The target is a PHP domain protein from Bacillota. Its site is a largely helical surface, where a hydrophobic patch of alanine and leucine lies among glutamines and acidic residues. The binder is a nanobody (VHH), and both chains are numbered sequentially rather than by an antibody scheme. All structures and changes in binding described here are computed, not measured.

Target sequence: MIYLDLHTHTVVSGHAYSTLNENIAAAKENGLTIYGVSDHTPKMPGSTHLFYFRNLHVVPEFVQGIRVLKGAELNVLDVEGHVDLDESTLKMLDYAIASLHVPCFGTEHTEAENTQAMINAVQNPYVKILGHPDDSRYPIDQEAVVLACKATHTLVEVNNSSMNPKSSRVGGRENMLGMLRYCKQHGVPVLFGSDAHYCDAIGRFQRCEEVCAAAEFPASLIVNSNPELIFEYFNLKVE

Starting nanobody: DVQLQASGGGSVQAGGSLRLSCVASQNLDDNFVVGWYRQVPGSQRERVALIVLSVTDYAGSVEGRFTISRDNAKNSIYLQMNNLKPEDSAVYYCRALSGRLYWGQGTQVTVSS

Structure prediction before any mutation:
């Protein structure tokens, strides 16, 4: 049983096409019990002001019987791992994803610089998830990044959209296989994310399941279906 | 720029020990990813040991025999090599990463039967 999807976008992200209520309804229809909203933060072109994130608490804890977590997909801004929400805003959220995005971080960095940016970003205590570390436009030392996630108690995302052949992310399946082998070797849990930009994609993890099967990745390290890991990382009881 | 100076190599009989040292020209703080690599002529460099934040990792061929450590106050990285085998013979390189990748000059380790 898959309980949650925490990487999701609404119209607030600027290039997504569903409302919060439409996403929650899709989560319910697909049998999820937990839904997380994680819109892009202000440096993403077309996204919203930080006040959106500071006011997410007006959304009830449960909507349509679904537990709603309030999150953000943070933009990593530089090699030092700075992100585009301040600490006062971050502490109001239930979780945050840290990701490298072209319009915010750029693609001019070396493998060593990309690696350092991710290692620094996961040291931020509000970052629980390292977003889509699967794009060849950002070459990285995969084992060093996985070990940093282990050190900081940070989840590695398996992003369902990155492995779509139409994705702008390059080499997503092959890169994710590499990451999964290191996660398996070092006992680092992973989190499936839909990265849905339209509500039909909420809770759909077919490509995540296929790549995990190809890597022979243990189900015990997949957070979405593991009540003990959900409690460990999010302090939520699902059963 | 960080310059790394590796030392401590030499010749030893099988079963012996050596301690490699690598001194950095600048502060090595905990954000540096530090490690030791080795290279046999005609092969690629292979990772021997690595420190990432609070986590250490070793190649399977050296686990239990080698210990990586760091002393940030001395800007130094160490590799304690125990129970050396002839297959450990190689040029050993220290490596540091913090936004840029830095390599030390190699130090030769030769283990005779």
């Amino acid at each position: 049983m898959i309980y949650l999807d925490l990487h999701t976008h609404t119209v607030v992200s600027g290039h997504a096409y569903s409302t919060l209520n439409e996403n929650i309804a899709a989560a319910k229809e697909n049998g999820l019990t937990i839904y997380g909203v994680s819109d892009h933060t202000p440096k993403m072109p077309g996204s919203t002001h930080l006040f959106y994130f500071r006011n997410l608490h007006v959304v009830p804890e449960f909507v349509q019987g679904i537990r709603v977590l309030k999150g953000a997909e943070l933009n990593v801004l530089d090699v030092e791992g700075h992100v585009d929400l301040d600490e006062s805003t971050l502490k109001m959220l239930d979780y945050a994803i840290a990701s490298l995005h072209v319009p915010c971080f750029g693609t001019e960095h070396t493998e060593a610089e990309n690696t350092q940016a991710m290692i620094n970003a996961v040291q931020n205590p509000y970052v629980k998830i390292l977003g889509h570390p699967d794009d060849s436009r950002y070459p990285i030392d995969q084992e060093a990044v996985v070990l940093a996630c282990k050190a900081t108690h940070t989840l590695v995302e398996v992003n369902n959209s990155s492995m779509n052949p139409k994705s702008s992310r390059v080499g997503g399946r092959e890169n994710m296989l590499g990451m999964l082998r290191y996660c398996k070797q070092h006992g680092v849990p992973v989190l499936f994310g839909s990265d849905a930009h339209y509500c039909d994609a909420i809770g759909r993890f077919q490509r995540c399941e296929e790549v995990c099967a190809a890597a022979e990745f243990p189900a015990s390290l997949i957070v979405n279906s593991n009540p003990e890991l959900i409690f460990e990382y999010f302090n939520l009881k699902v059963e | 720029d960080v310059q790394l100076q590796a030392s401590g190599g030499g010749s030893v009989q099988a079963g012996g020990s050596l301690r490699l040292s690598c001194v950095a020209s600048q502060n090595l703080d905990d954000n540096f990813v530090v490690g030791w690599y080795r290279q046999v002529p005609g092969s690629q460099r292979e990772r021997v040991a690595l420190i990432v934040l609070s986590v250490t990792d070793y190649a399977g061929s050296v686990e239990g025999r080698f210990t990586i450590s760091r002393d940030n106050a001395k800007n130094s990285i160490y590799l304690q090599m125990n129970n050396l085998k002839p297959e450990d013979s190689a040029v050993y390189y220290c490596r540091a990463l913090s936004g840029r990748l830095y390599w030390g000059q190699g130090t030769q380790v030769t283990v005779s039967s």

In the starting model, the binder's CDR2 residues Val52, Leu53 and Val55 cover the target's Ala144, Leu147, Ala148 and Ala151. The binder's Arg47 forms salt bridges with target Asp141 and Glu143, and its Arg95 also pairs with Asp141. CDR1 reaches target Gln123 through Asn31, while CDR3 lies against target Ala112 and Gln116. Each round edits the best design so far, called the reference, and is judged against it.

## Round 1: V55P

Carrying V55P, the nanobody is predicted to be a far weaker binder than the reference, here the starting design. Its Val55 rests against target Leu147 and Ala151, whereas the variant cannot be placed reliably on the target. Proline restricts the backbone and removes an amide hydrogen, so it may distort CDR2. Valine stays.

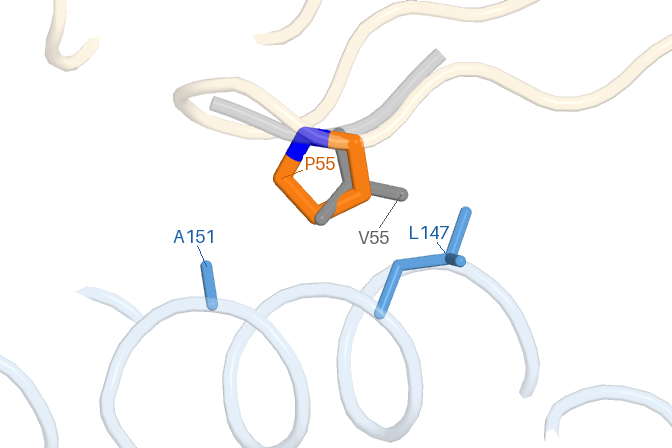
V55P is shown with target Leu147 and Ala151, with the old side chain gray, the new one orange and target residues blue. The close-ups each come from a single predicted structure, whose polar contacts are dashed; the description keeps to bonds found in a majority of the models.

## Round 2: V52I

Once V52I is in the sequence, affinity is expected to be far lower. The binder's Val52 nestles among target Ala144, Leu147 and Ala148, and isoleucine leaves no dependable model of the complex. Since the edit adds only a methylene group, the likely problem is lack of room. It is discarded.

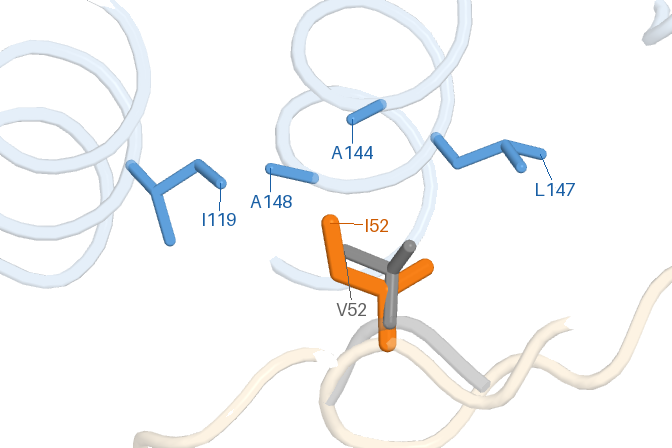
V52I is shown with target Ile119, Ala144, Leu147 and Ala148.

## Round 3: S98N/G99A

With S98N/G99A, the modelled binder appears to hold the target more tightly. In CDR3, Ser98 grazes target Gln116, and Asn98 grazes Ala112 as well. Gly99 makes a backbone hydrogen bond to target Gln116, which Ala99 exchanges for light contact with target Val79, Thr110, Ala112, Glu113 and Gln116. Broader contact or a stiffer loop could account for the gain, but neither edit can be credited alone. Both enter the reference.

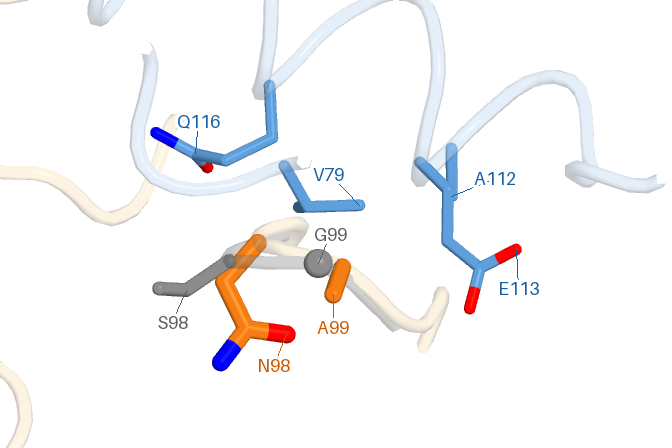
S98N/G99A is shown with target Val79, Ala112, Glu113 and Gln116.

## Round 4: V33T

In the case of V33T, predicted binding improves. Val33 in CDR1 lightly touches target Ile119 and Ala144, and threonine keeps only the touch on Ile119. A hydroxyl may suit this loosely packed position, although the contacts do not explain the gain. Thr33 is carried forward.

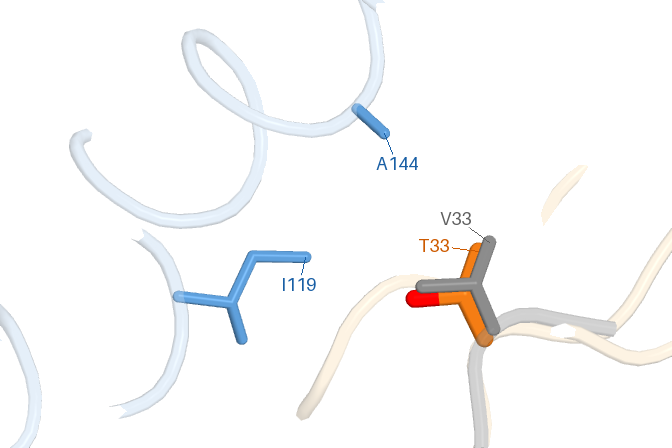
V33T is shown beside target Ile119 and Ala144.

## Round 5: R100Y

Carrying R100Y, the nanobody is expected to bind more weakly than the reference. Arg100 in CDR3 only skims target Ala112, and tyrosine skims both Ala112 and Glu113. The ring finds no firm packing, and losing a positive charge near the target's glutamate may cost some longer-range attraction. Arginine is retained.

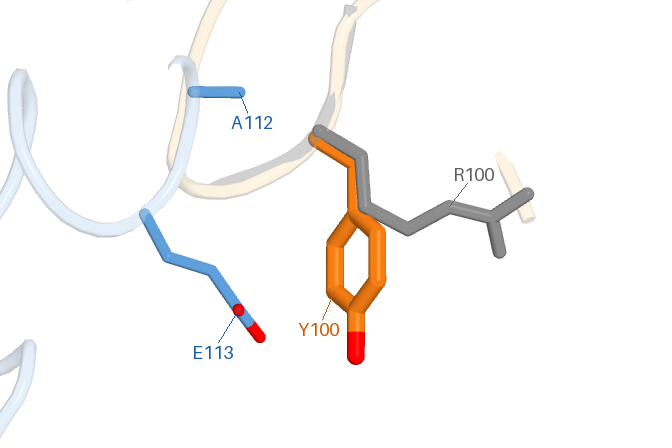
R100Y is shown with target Ala112 and Glu113.

## Round 6: L50G

Once L50G is in place, computed affinity is lower. Leu50 in CDR2 makes slight contact with target Leu147, while glycine makes no lasting contact. The salt bridge from the binder's framework Arg47 to target Asp141 also disappears, suggesting that leucine supports neighbouring parts of the interface. The reference keeps Leu50.

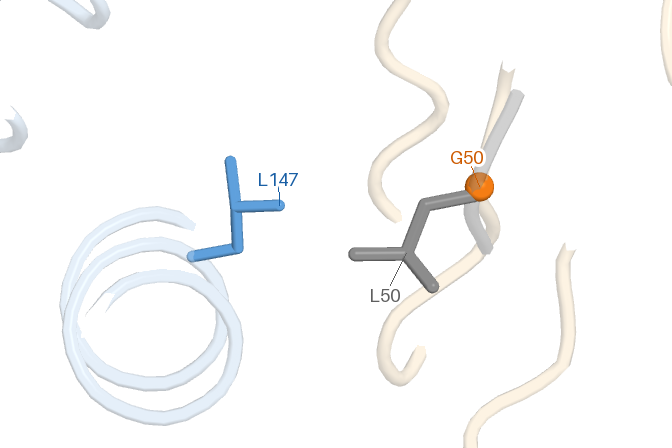
L50G is shown beside target Leu147.

## Round 7: D57N

With D57N, the binder is predicted to bind about as tightly as before. Asp57 in CDR2 lies against target Leu147 and His186, with its negative charge close to that of target Glu143. Asparagine replaces this pairing with a hydrogen bond and keeps the packing against Leu147, but loses that against His186. The gain and loss may cancel, and the edit is not adopted.

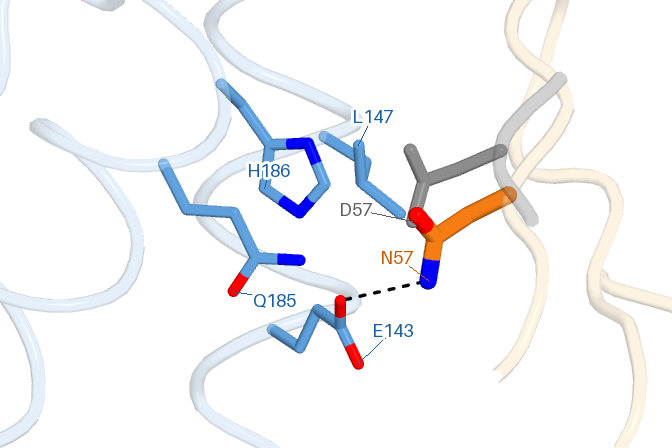
D57N is shown with target Glu143, Leu147, Gln185 and His186.

## Round 8: S54Y

As for S54Y, modelled binding is essentially unaffected. At this CDR2 position, serine and tyrosine alike only brush target Ala151, so the large ring adds no packing. The binder's adjacent Leu53 loses its packing against target Ile119, at no evident net cost. Ser54 remains.

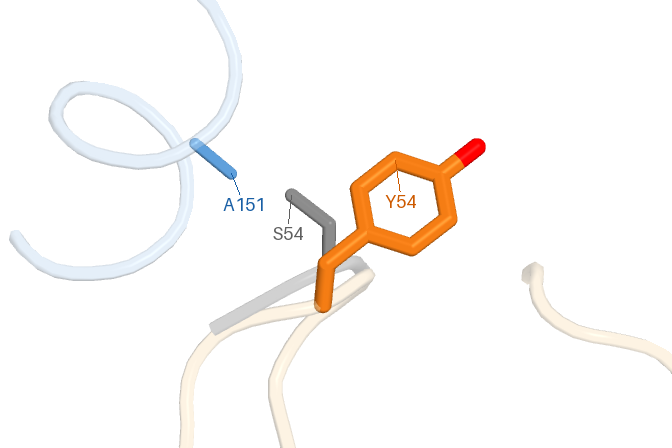
S54Y is shown beside target Ala151.

## Round 9: L53Q

Carrying L53Q, the nanobody is computed to be a much weaker binder. Leu53 in CDR2 fits against target Ile119, Gln123, Ala148 and Ala151, and no trustworthy complex emerges with glutamine. A polar amide is probably a poor match for this mostly nonpolar surface, where it would shed water with little compensation. The edit is dropped.

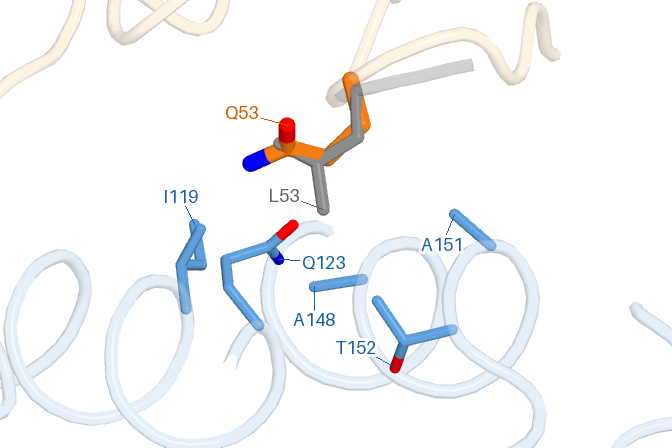
L53Q is shown with target Ile119, Gln123, Ala148, Ala151 and Thr152.

## Round 10: L53N/D57M

Once L53N/D57M is introduced, affinity is predicted to fall sharply. The binder's placement becomes uncertain, so it is unclear what replaces Leu53 on the hydrophobic patch or Asp57 against target Leu147 and His186. Another amide at position 53 is a plausible cause, given the previous round, but the effect of methionine cannot be separated from it. Neither edit is kept.

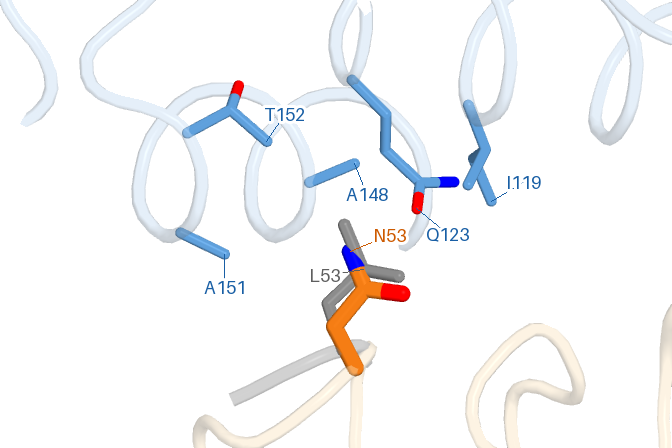
L53N is shown with the variant laid onto the earlier design's pose, near target Ile119, Gln123, Ala148, Ala151 and Thr152.

## Round 11: S54D/N98W

With S54D/N98W, the modelled binder appears to bind less tightly. Its Asp54, like serine, scarcely reaches target Ala151. Its Trp98 packs against target Gln116 and Asn120, where asparagine only grazes Ala112 and Gln116. Added packing thus does not guarantee a better design. The cost could come from a charge beside the hydrophobic patch, from bulk in CDR3 or from both, and the reference stands.

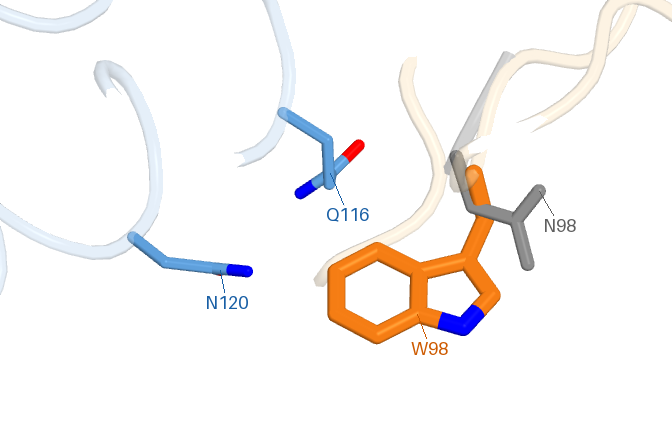
N98W is shown with target Gln116 and Asn120.

## Round 12: D57G

In the case of D57G, predicted binding improves greatly. Glycine removes the binder's negative charge near target Glu143 and leaves only light contact with that residue, Leu147 and His186. New interactions form elsewhere: the binder's Asn31 hydrogen-bonds to target Gln116, its Leu50 packs against target Ala144, and its Tyr58 makes a backbone hydrogen bond to target Gln185.

Because asparagine also removes the charge yet brings no gain, relief of repulsion seems insufficient by itself. More probably, the small size or flexibility of glycine lets the binder settle better onto the site. Gly57 joins the reference.

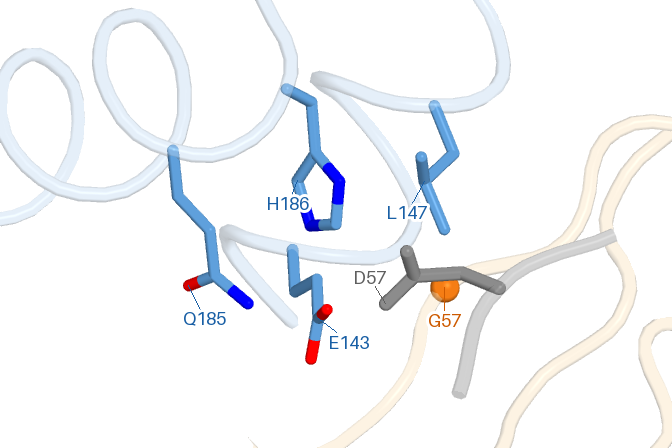
D57G is shown with target Glu143, Leu147, Gln185 and His186.

## Round 13: N98L

Carrying N98L, the nanobody is expected to bind much like the reference. Either side chain makes only glancing contact with target Gln116. That glutamine gains a hydrogen bond with the backbone of the binder's Ala99 and loses the one with its Asn31, possibly an even trade. Asn98 stays.

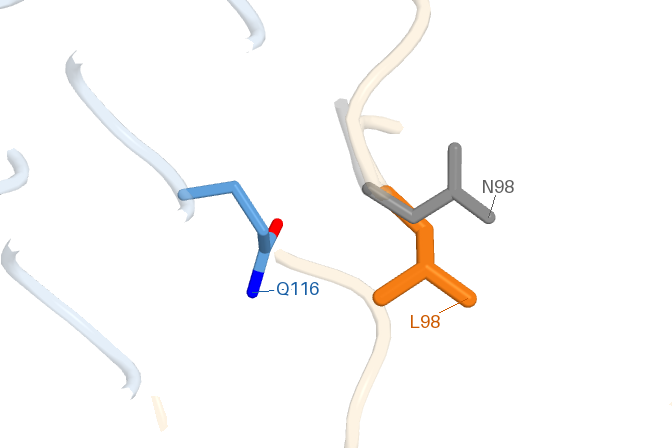
N98L is shown beside target Gln116.

## Round 14: T33V/L101V

Once T33V/L101V is in the sequence, computed affinity is about unchanged. The binder's Val33 again touches target Ala144 lightly, along with Ile119, and CDR3 position 101 skims target Ala112 with either residue. The hydrogen bond from binder Asn31 to target Gln116 is lost. Reversing V33T might be expected to hurt, so either its benefit depends on the surrounding sequence or L101V compensates. Neither edit is adopted.

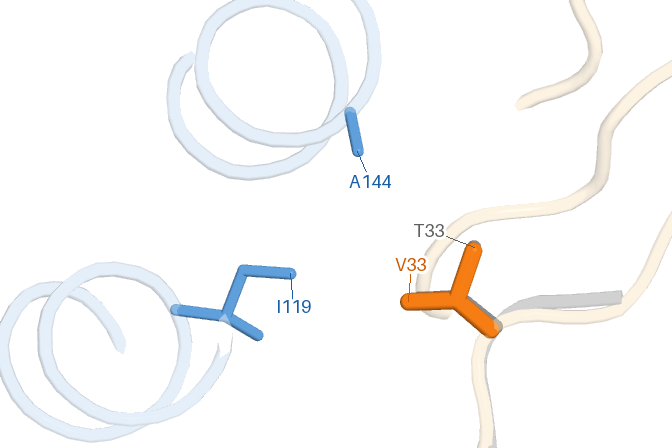
T33V is shown with target Ile119 and Ala144.

## Round 15: R95M

With R95M, the binder is predicted to hold the target about as tightly. Arg95 in CDR3 forms a salt bridge with target Asp141, whereas methionine has no persistent contact, and the bond from binder Asn31 to target Gln116 is again lost. The bridge seems dispensable, perhaps because the binder's Arg47 also engages that aspartate. The reference is unchanged.

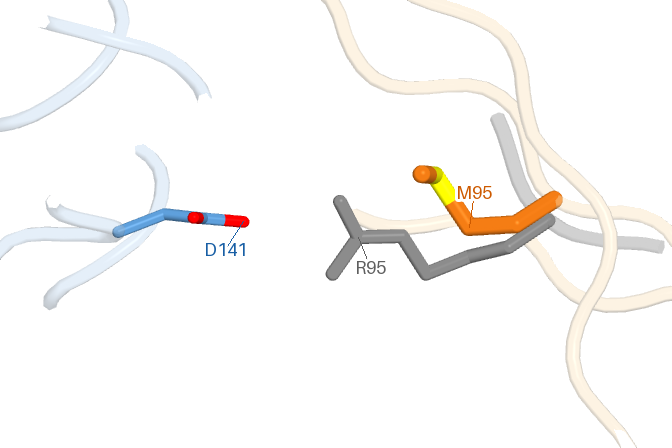
R95M is shown beside target Asp141.

## Round 16: V52K/L97D

As for V52K/L97D, predicted binding suffers severely. In the reference, Val52 sits against target Ala144, Leu147 and Ala148, and Leu97 in CDR3 against target Ala112. The variant has no reliable bound arrangement. Both edits put charge at a nonpolar contact, and lysine may also be too large where even isoleucine is poorly tolerated. Their separate effects are unknown, and both are discarded.

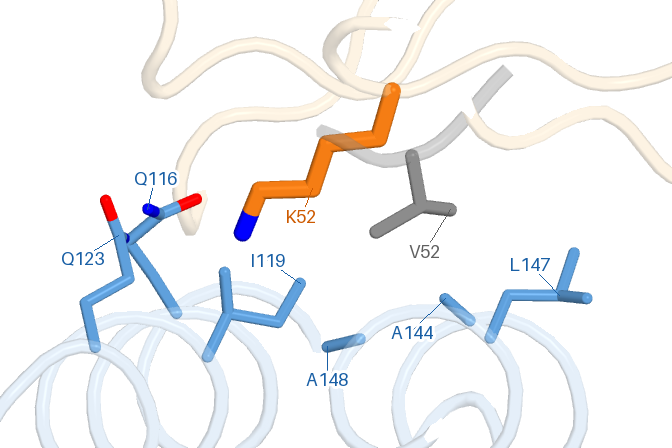
V52K is shown with the variant laid onto the earlier design's pose, near target Gln116, Ile119, Gln123, Ala144, Leu147 and Ala148.

## The resulting design

The best design is that of round 12, carrying V33T/D57G/S98N/G99A. It is predicted to bind far better than the starting nanobody, and its interface is modelled with confidence.

Final nanobody: DVQLQASGGGSVQAGGSLRLSCVASQNLDDNFTVGWYRQVPGSQRERVALIVLSVTGYAGSVEGRFTISRDNAKNSIYLQMNNLKPEDSAVYYCRALNARLYWGQGTQVTVSS

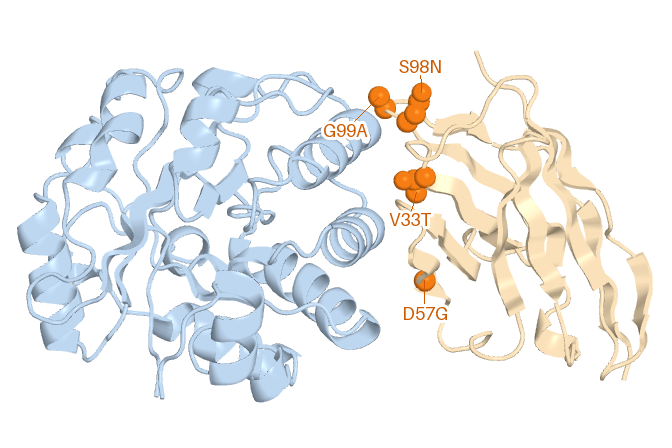
The whole final complex is shown with the target pale blue, the binder pale orange and the side chains that differ from the start as orange spheres.

## What the target asks of a binder

The predictions favor a closely fitted, hydrophobic CDR2. The binder's Val52, Leu53 and Val55, supported by Leu50, carry the interface over target Ile119, Ala144, Leu147, Ala148 and Ala151. Beside them, glycine is the best residue tried at binder position 57, where it accompanies a backbone hydrogen bond from Tyr58 to target Gln185.

Around this core, the binder's Arg47 pairs with target Asp141 and Glu143, and its Asn31 bonds to target Gln116 and Gln123, although neither position is tested directly. In CDR3, Leu97 covers target Ala112, and the small Ala99 fits against target Glu113 and Gln116. The binder's Asn98 and Ala99 are favored as a pair and its Thr33 with some doubt, while Arg95 can give way to methionine.

The predictions argue against proline at binder position 55, extra bulk at 52, a polar amide at 53, removal of the side chain at 50 and tyrosine in place of Arg100. On the evidence of paired edits only, they also discourage charge at 52 and 97, and aspartate at 54 with tryptophan at 98. Overall, they favor preserving the aliphatic core and giving it room to settle over adding large side chains at its rim.